User: What surface does this nanobody cover on its target, the CRISPR-associated endoribonuclease Cas2 from Clostridia?

Target: MGNNNERDNDFAKDMDNVEEIEEKRKYLVVVIYDIVDDRRRLKMAKFLKGFGFRVQRSCFECILDMSLYKKLIDQIENYISDEDLLRVYRLTGNMEVKAWGDIKMIEDDDFLIL

Starting nanobody: QVQLQESGGGLVQAGGSLRLSCAASGITSPLYLMAWYRQTPGKQRERIAIIYSERFREYVDSVKGRFTISRDDAKNTMYLQMNSLIPEDTAVYYCNLILITISGLQQFWGRGTQVTVSS

The two are predicted to dock like this:
């Protein structure tokens, strides 16, 4: 239960203050992808260079305010197809994941057990 | 299998300092974040500090300015420098590691270390 994070809950209850704080706040956003087509993969990398820095072959780290985060989420689908995997993790504040291509799980037979 | 080993807890007088360490082994990906949580009896575990890199760290308000989280990537070890301790800091402190992968997040916990701050 996250009830003992009282300070965060108090800020979330103040609508005016919460919106202003979220707009100014920076978030760590990690983008990981597995794109099968070489040309599409290069286009994704070019797109992501506008938001952050490559830290691995198919992984970018971005420090974004909420406006840029929403822009990233809105546009990133343009750079993948049905055969690709994509994860966008927002790792600070309340953690959030956006996922494409993960519906079928890693193995067709079973879920990966964590 | 990721394993976390905490050290540095103990008893300290108010106004004192402690340094907690968390050594991680078995990491299978270079993409991970680490955090310190603490828990008092009867309450939920709360995240008090998180680190992804030396340039990206976050703290809850109650510890800002007093606690410093840091990370030694060569040793896969995280630290929490705790200064100006007050009795309200008394808790079990847990190390947390999250692997960031294409297939999801994988979370691991240490066994915890007791910190007791006496008046």
């Amino acid at each position: 239960m996250g009830n003992n994070n009282e300070r965060d809950n108090d800020f979330a209850k103040d609508m005016d203050n919460v919106e202003e704080i979220e707009e100014k706040r920076k978030y760590l956003v990690v983008v990981i992808y597995d794109i099968v087509d070489d040309r599409r993969r290069l286009k994704m990398a070019k797109f992501l260079k506008g938001f952050g820095f490559r830290v691995q072959r198919s992984c970018f780290e971005c420090i974004l305010d909420m406006s840029l985060y929403k822009k990233l989420i809105d546009q990133i689908e343009n750079y993948i197809s049905d055969e690709d995997l994509l994860r966008v993790y927002r790792l600070t504040g309340n953690m959030e994941v956006k996922a494409w291509g993960d519906i079928k799980m890693i193995e067709d037979d079973d879920f990966l057990i964590l | 299998q990721v394993q976390l080993q905490e050290s540095g807890g103990g008893l300290v007088q108010a106004g004192g300092s402690l340094r907690l360490s968390c050594a991680a082994s078995g990491i299978t990906s270079p993409l991970y974040l680490m955090a310190w949580y603490r828990q008092t009896p009867g309450k939920q575990r709360e995240r008090i500090a998180i680190i992804y890199s030396e340039r990206f760290r976050e703290y809850v308000d109650s510890v800002k300015g007093r606690f410093t989280i840091s990370r030694d990537d060569a040793k896969n070890t995280m630290y929490l420098q705790m200064n100006s301790l007050i009795p309200e800091d008394t808790a079990v402190y847990y190390c947390n590691l999250i692997l960031i992968t294409i297939s999801g997040l994988q979370q691991f916990w240490g066994r915890g270390t007791q910190v007791t701050v006496s008046s």

Advisor: It covers a stretch of beta strands and adjoining loops, with both hydrophobic and charged side chains. All structures and binding outcomes here are computed predictions, not measurements. Each candidate is built from, and compared with, the best design so far, called the reference.

User: Binder Leu33, in CDR1, rests against target Leu91. Briefly: L33D and binding?

Advisor: Impairs it severely, by prediction. No reliable pose emerges, probably because burying a carboxylate against leucine is costly.

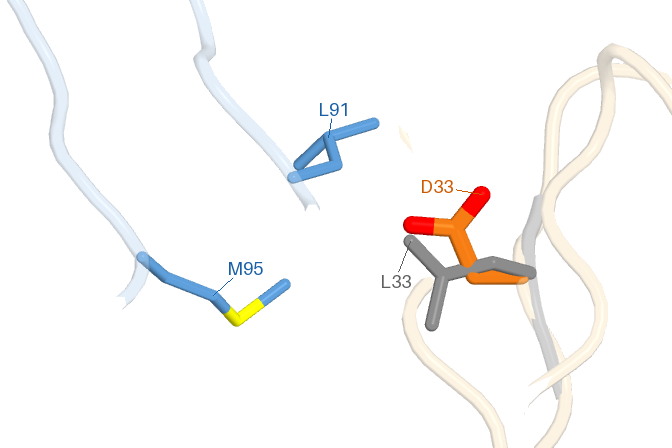
L33D on the reference pose near target Leu91 and Met95, with the old side chain gray, the new orange and target residues blue. Throughout, dashed lines are the polar contacts of just the one model drawn; some don't hold up in repeat predictions, and the text doesn't count them.

User: In CDR3, Ile102 touches target Ile32, Tyr33 and Leu85, and its backbone hydrogen-bonds to Arg87. Would I102L be stronger or weaker?

Advisor: Neither; it is predicted to be equivalent. Leucine keeps those contacts, although the pose shifts and binder Ile98 leaves target Met95. The reference keeps isoleucine.

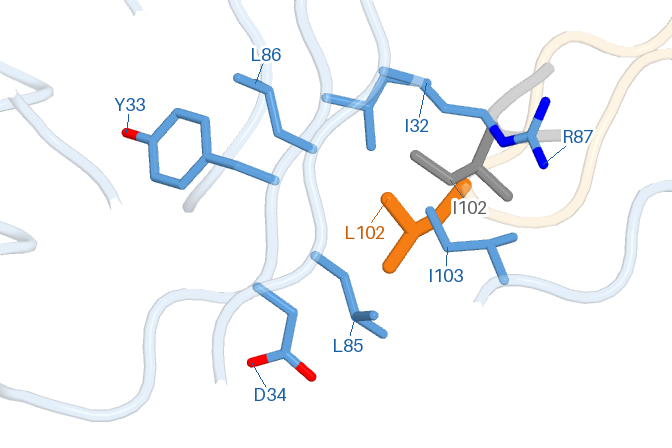
I102L beside target Ile32, Tyr33, Leu85 and Arg87.

User: Phe56, in CDR2, lies against target Tyr27, Leu28, Ile63 and Thr92. Can F56K out-bind the reference?

Advisor: No, its predicted binding falls far short, with no dependable pose. A flexible, charged lysine likely replaces the ring poorly on this largely nonpolar patch.

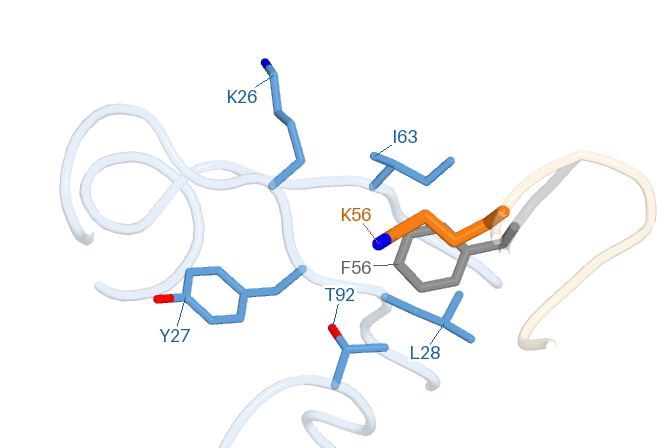
F56K on the reference pose, near target Tyr27, Leu28, Ile63 and Thr92.

User: CDR2's Tyr52 contacts target Leu28 and Val30 and hydrogen-bonds to Glu61. In CDR3, Ile102 sits by target Ile32, and Gln106 grazes target Leu112. What do Y52K, I102Y and Q106I together do to binding?

Advisor: They greatly impair it in the prediction. The placement is uncertain, and no single substitution can be blamed.

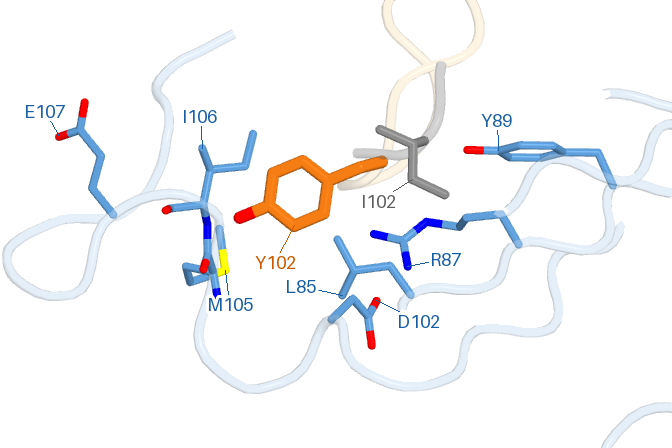
I102Y on the reference pose, near target Leu85, Arg87 and Tyr89.

User: Back to binder Phe56, on target Leu28 and Ile63: would F56R be stronger or weaker?

Advisor: Much weaker, as modelled. Like lysine, arginine yields no trustworthy pose, suggesting that this patch prefers a hydrophobic ring to a positive charge.

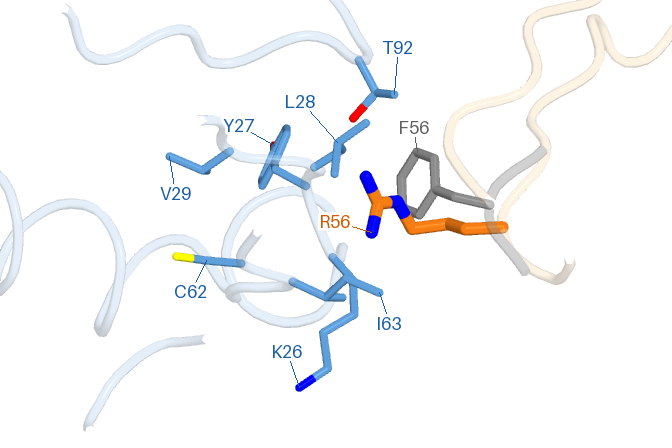
F56R on the reference pose, near target Tyr27, Leu28 and Ile63.

User: CDR3's Ile100 nestles among target Val30, Tyr89 and Leu91. Can I100A beat the reference?

Advisor: No, it is predicted to fall short. The nanobody docks differently, with alanine just brushing target Leu28 and Ile63. A methyl group is probably too small to fill the original site.

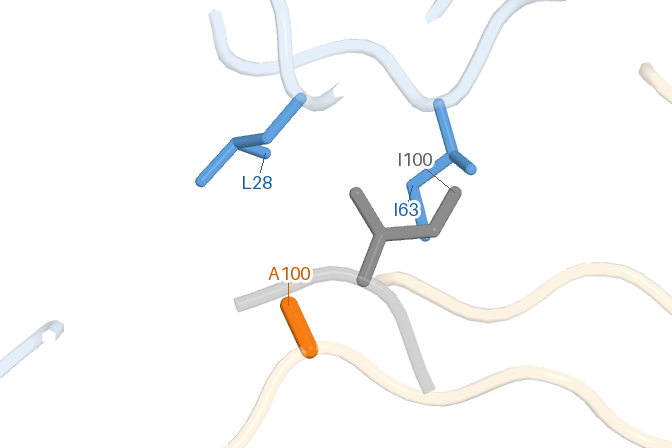
I100A near target Leu28 and Ile63, with the old binder laid onto the new pose.

User: Binder Ile102 meets target Ile32, Tyr33, Leu85 and Arg87. Briefly: I102Q and binding?

Advisor: Predicted binding drops sharply. Glutamine retains only the contact with target Ile32, and the backbone hydrogen bond disappears. Its polar amide seems ill suited to a site that accepts isoleucine or leucine.

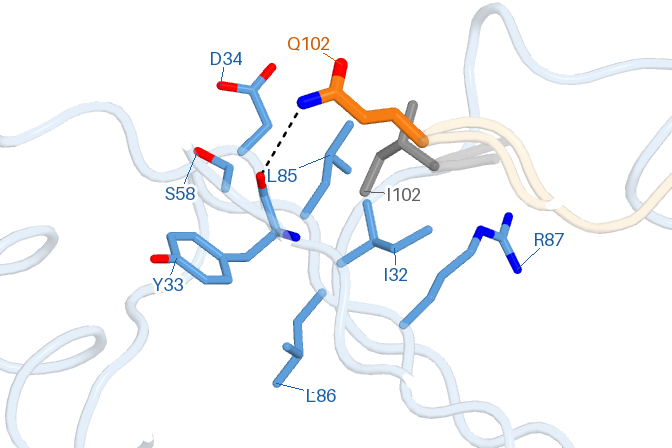
I102Q among target Ile32, Tyr33, Leu85 and Arg87.

User: Y52D, F56Y and I102Y replace residues touching target Glu61, Ile63 and Leu85, respectively. Is that candidate stronger or weaker?

Advisor: Far weaker, the prediction suggests, and without a credible pose. Aspartate might repel target Glu61, but the three effects cannot be separated.

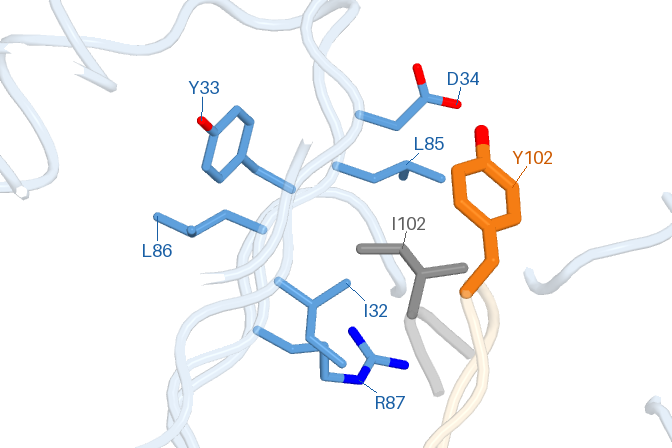
I102Y on the reference pose, near target Ile32, Tyr33 and Leu85.

User: CDR1's Leu31 leans on target Gln56 and Cys59. Can L31D out-bind the reference?

Advisor: No, it is expected to bind far worse. No clear pose results; the carboxylate may be uncomfortable near target Val55, which is nonpolar, and Glu61, which shares its charge.

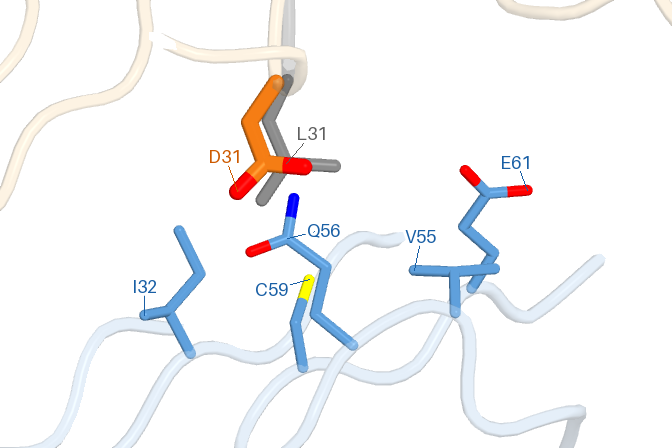
L31D on the reference pose, near target Val55, Gln56, Cys59 and Glu61.

User: What does I102E do to binding, replacing the isoleucine against target Ile32, Tyr33 and Leu85?

Advisor: Impairs it, as computed. In a different pose, glutamate forms a salt bridge with target Lys98 and a backbone hydrogen bond with target Val97. The charge apparently favors another partner over the hydrophobic site.

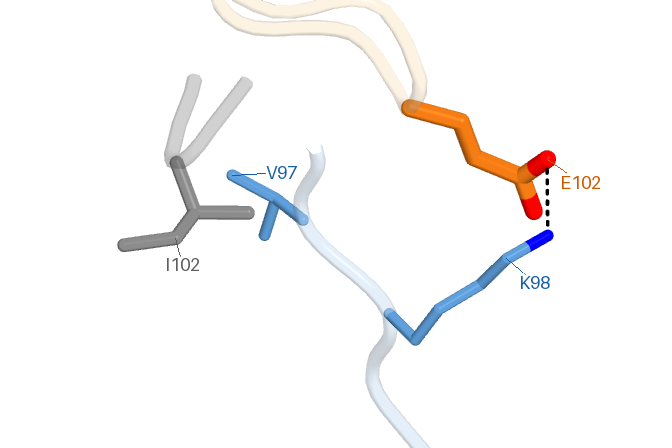
I102E by target Val97 and Lys98, with the old binder laid onto the new pose.

User: CDR3's Thr101 hydrogen-bonds through its backbone to target Tyr89. Would T101G be stronger or weaker?

Advisor: Stronger, by prediction, so it becomes the reference. Glycine keeps that bond, and binder Glu58 gains one to the backbone of target Gly93. Added flexibility may help the loop settle.

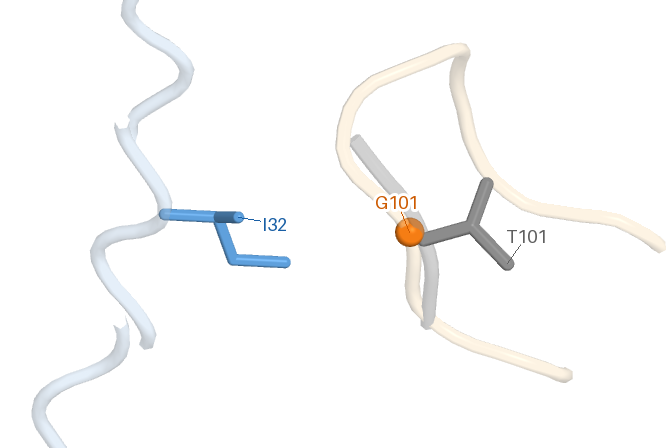
T101G near target Ile32.

User: Binder Leu33 touches target Leu91. Can L33M out-bind this reference?

Advisor: No, they tie in the prediction, and leucine stays. Methionine reaches both Leu91 and Met95 of the target, and packing grows elsewhere, but binder Arg47 loses its hydrogen bond to target Gly93. These changes may cancel.

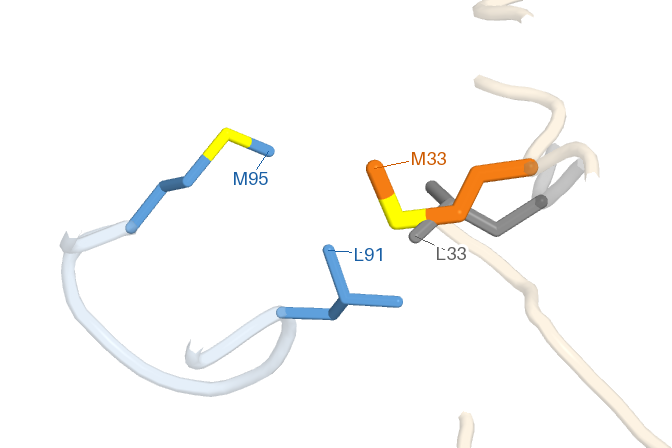
L33M beside target Leu91 and Met95.

User: CDR3's Phe108 rests on target Asp110. Briefly: F108P and binding?

Advisor: A large predicted loss. The nanobody sits differently, and proline makes no lasting target contact. Its constrained backbone may distort the base of the loop.

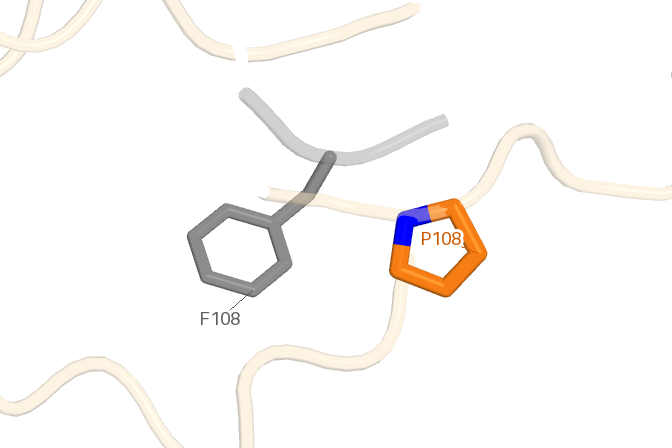
F108P, with the old binder laid onto the new pose and no target residue close enough to draw.

User: Binder Ile100 now contacts target Tyr89 and Leu91. Would I100L be stronger or weaker?

Advisor: Stronger, as modelled, and it joins T101G in the reference. Leucine keeps both partners while the pose shifts. Binder Pro30 reaches target Gln56, binder Tyr52 trades target Leu28 and Glu61 for Leu91 and Thr92, and binder Arg47 releases target Gly93. Branching farther from the backbone may allow a better fit.

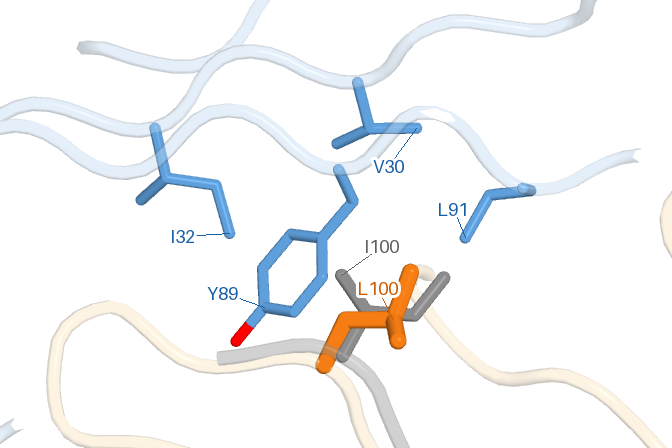
I100L among target Val30, Ile32, Tyr89 and Leu91.

User: CDR2's Ser53 only skims target Leu28. Can S53L beat the reference?

Advisor: No, its computed binding is weaker. Leucine hardly reaches target Glu61, and the pose shifts, returning binder Tyr52 to target Leu28 and Glu61. The added bulk may disturb the fit while offering little packing of its own.

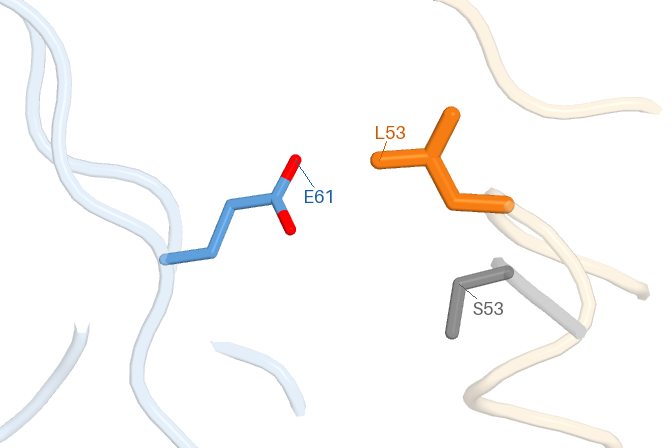
S53L near target Glu61, with the old binder laid onto the new pose.

User: Binder Leu100 lies against target Tyr89 and Leu91. How does L100V affect binding?

Advisor: It is predicted to impair it greatly. Valine keeps only target Tyr89, the pose shifts, and binder Ile102 loses target Leu86. Like alanine, valine seems too short here.

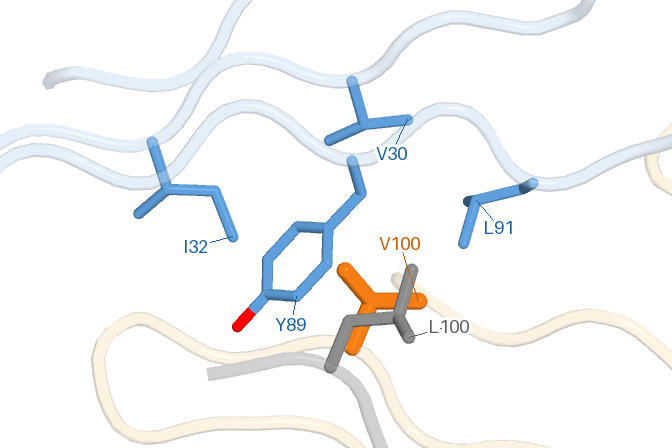
L100V among target Val30, Ile32, Tyr89 and Leu91.

User: CDR3's Ser103 makes glancing contact with target Arg87. Would S103R be stronger or weaker?

Advisor: Neither; predicted binding is about equal, so serine stays. Arginine lies against target Ile103, a contact that apparently adds little.

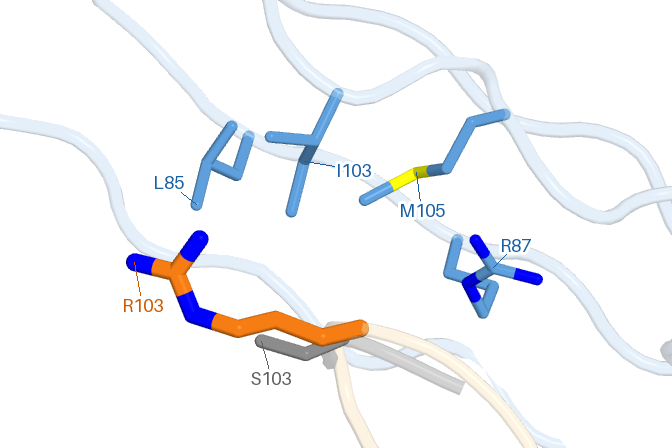
S103R near target Leu85, Arg87, Ile103 and Met105.

User: Binder Leu31 touches target Ile32, Gln56 and Cys59; binder Tyr52 contacts target Leu91 and Thr92; and binder Gly101 hydrogen-bonds to target Tyr89. Can L31Y, Y52A and G101T together out-bind the reference?

Advisor: Yes, they are predicted to, and all three carry forward. Tyr31 spans target Val30, Val55, Cys59 and Glu61, hydrogen-bonding to the glutamate. Ala52 touches target Leu28, and the restored Thr101 keeps its backbone bond. Binder Arg47 gains bonds to the backbone of target Thr92 and Gly93, while binder Glu58 loses its bond there. The new tyrosine may use room freed by the old one, but no substitution can be credited alone.

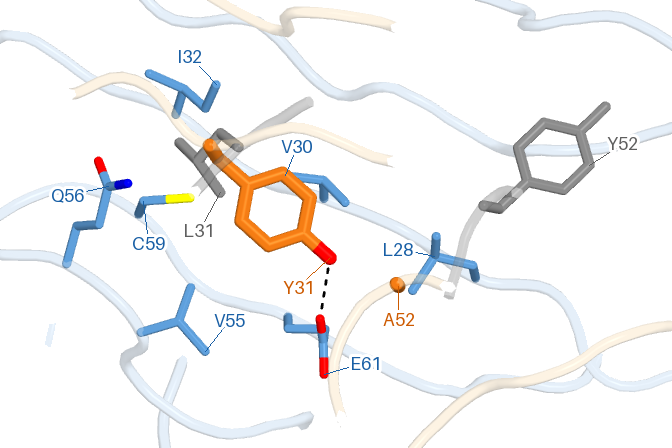
L31Y and Y52A near target Leu28, Val30, Val55, Cys59 and Glu61.

User: CDR2's Glu58 forms a salt bridge with target Arg25. Briefly: E58D and binding?

Advisor: No appreciable predicted effect, so glutamate stays. The shorter aspartate has no persistent target contact, suggesting that the bridge contributes little.

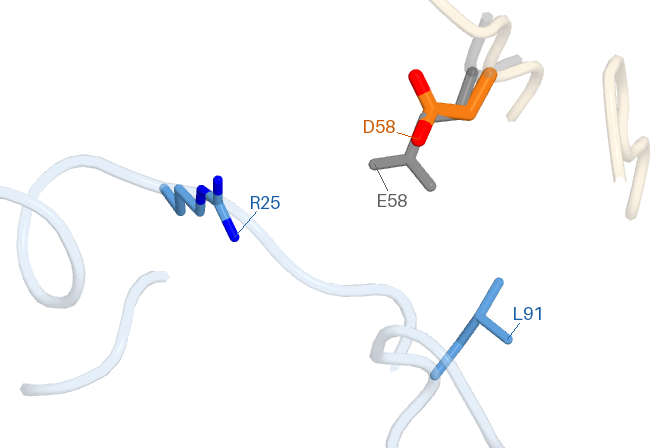
E58D near target Arg25 and Leu91.

User: Which design comes out best overall?

Advisor: The one carrying L31Y, Y52A and I100L, with position 101 back to threonine. It is predicted to bind far better than the start, with a confidently modelled interface.

Its sequence: QVQLQESGGGLVQAGGSLRLSCAASGITSPYYLMAWYRQTPGKQRERIAIIASERFREYVDSVKGRFTISRDDAKNTMYLQMNSLIPEDTAVYYCNLILLTISGLQQFWGRGTQVTVSS

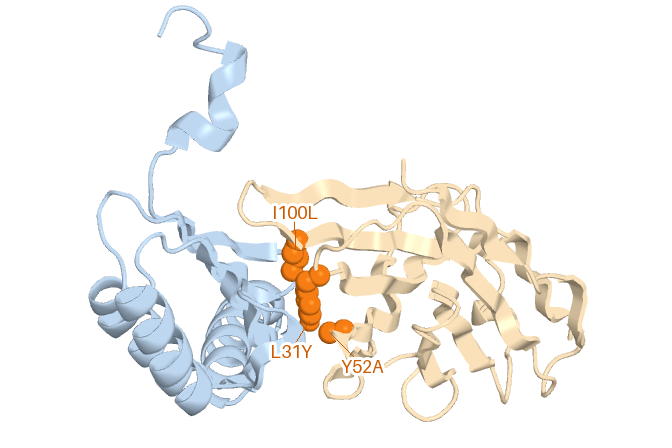
The final complex, with the target pale blue, the binder pale orange and side chains that differ from the start as orange spheres.

User: What does this target want from a binder?

Advisor: The predictions favor well-fitted hydrophobic side chains across its strands. That means leucine at binder position 100 against target Val30, Tyr89 and Met95, isoleucine or leucine at 102 against target Ile32, Tyr33 and Leu85, and phenylalanine at 56 over target Leu28 and Ile63. They also favor tyrosine at 31, bonding to target Glu61, at least alongside alanine at 52 and threonine at 101. Backbone hydrogen bonds from binder positions 101, 102 and 104 hold CDR3 along target Arg87 and Tyr89.

Binder position 33 accepts leucine or methionine, while 58 and 103 show some tolerance. The predictions argue against aspartate at 31 or 33, positive charge at 56, glutamine or glutamate at 102, shorter side chains at 100, leucine at 53 and proline at 108.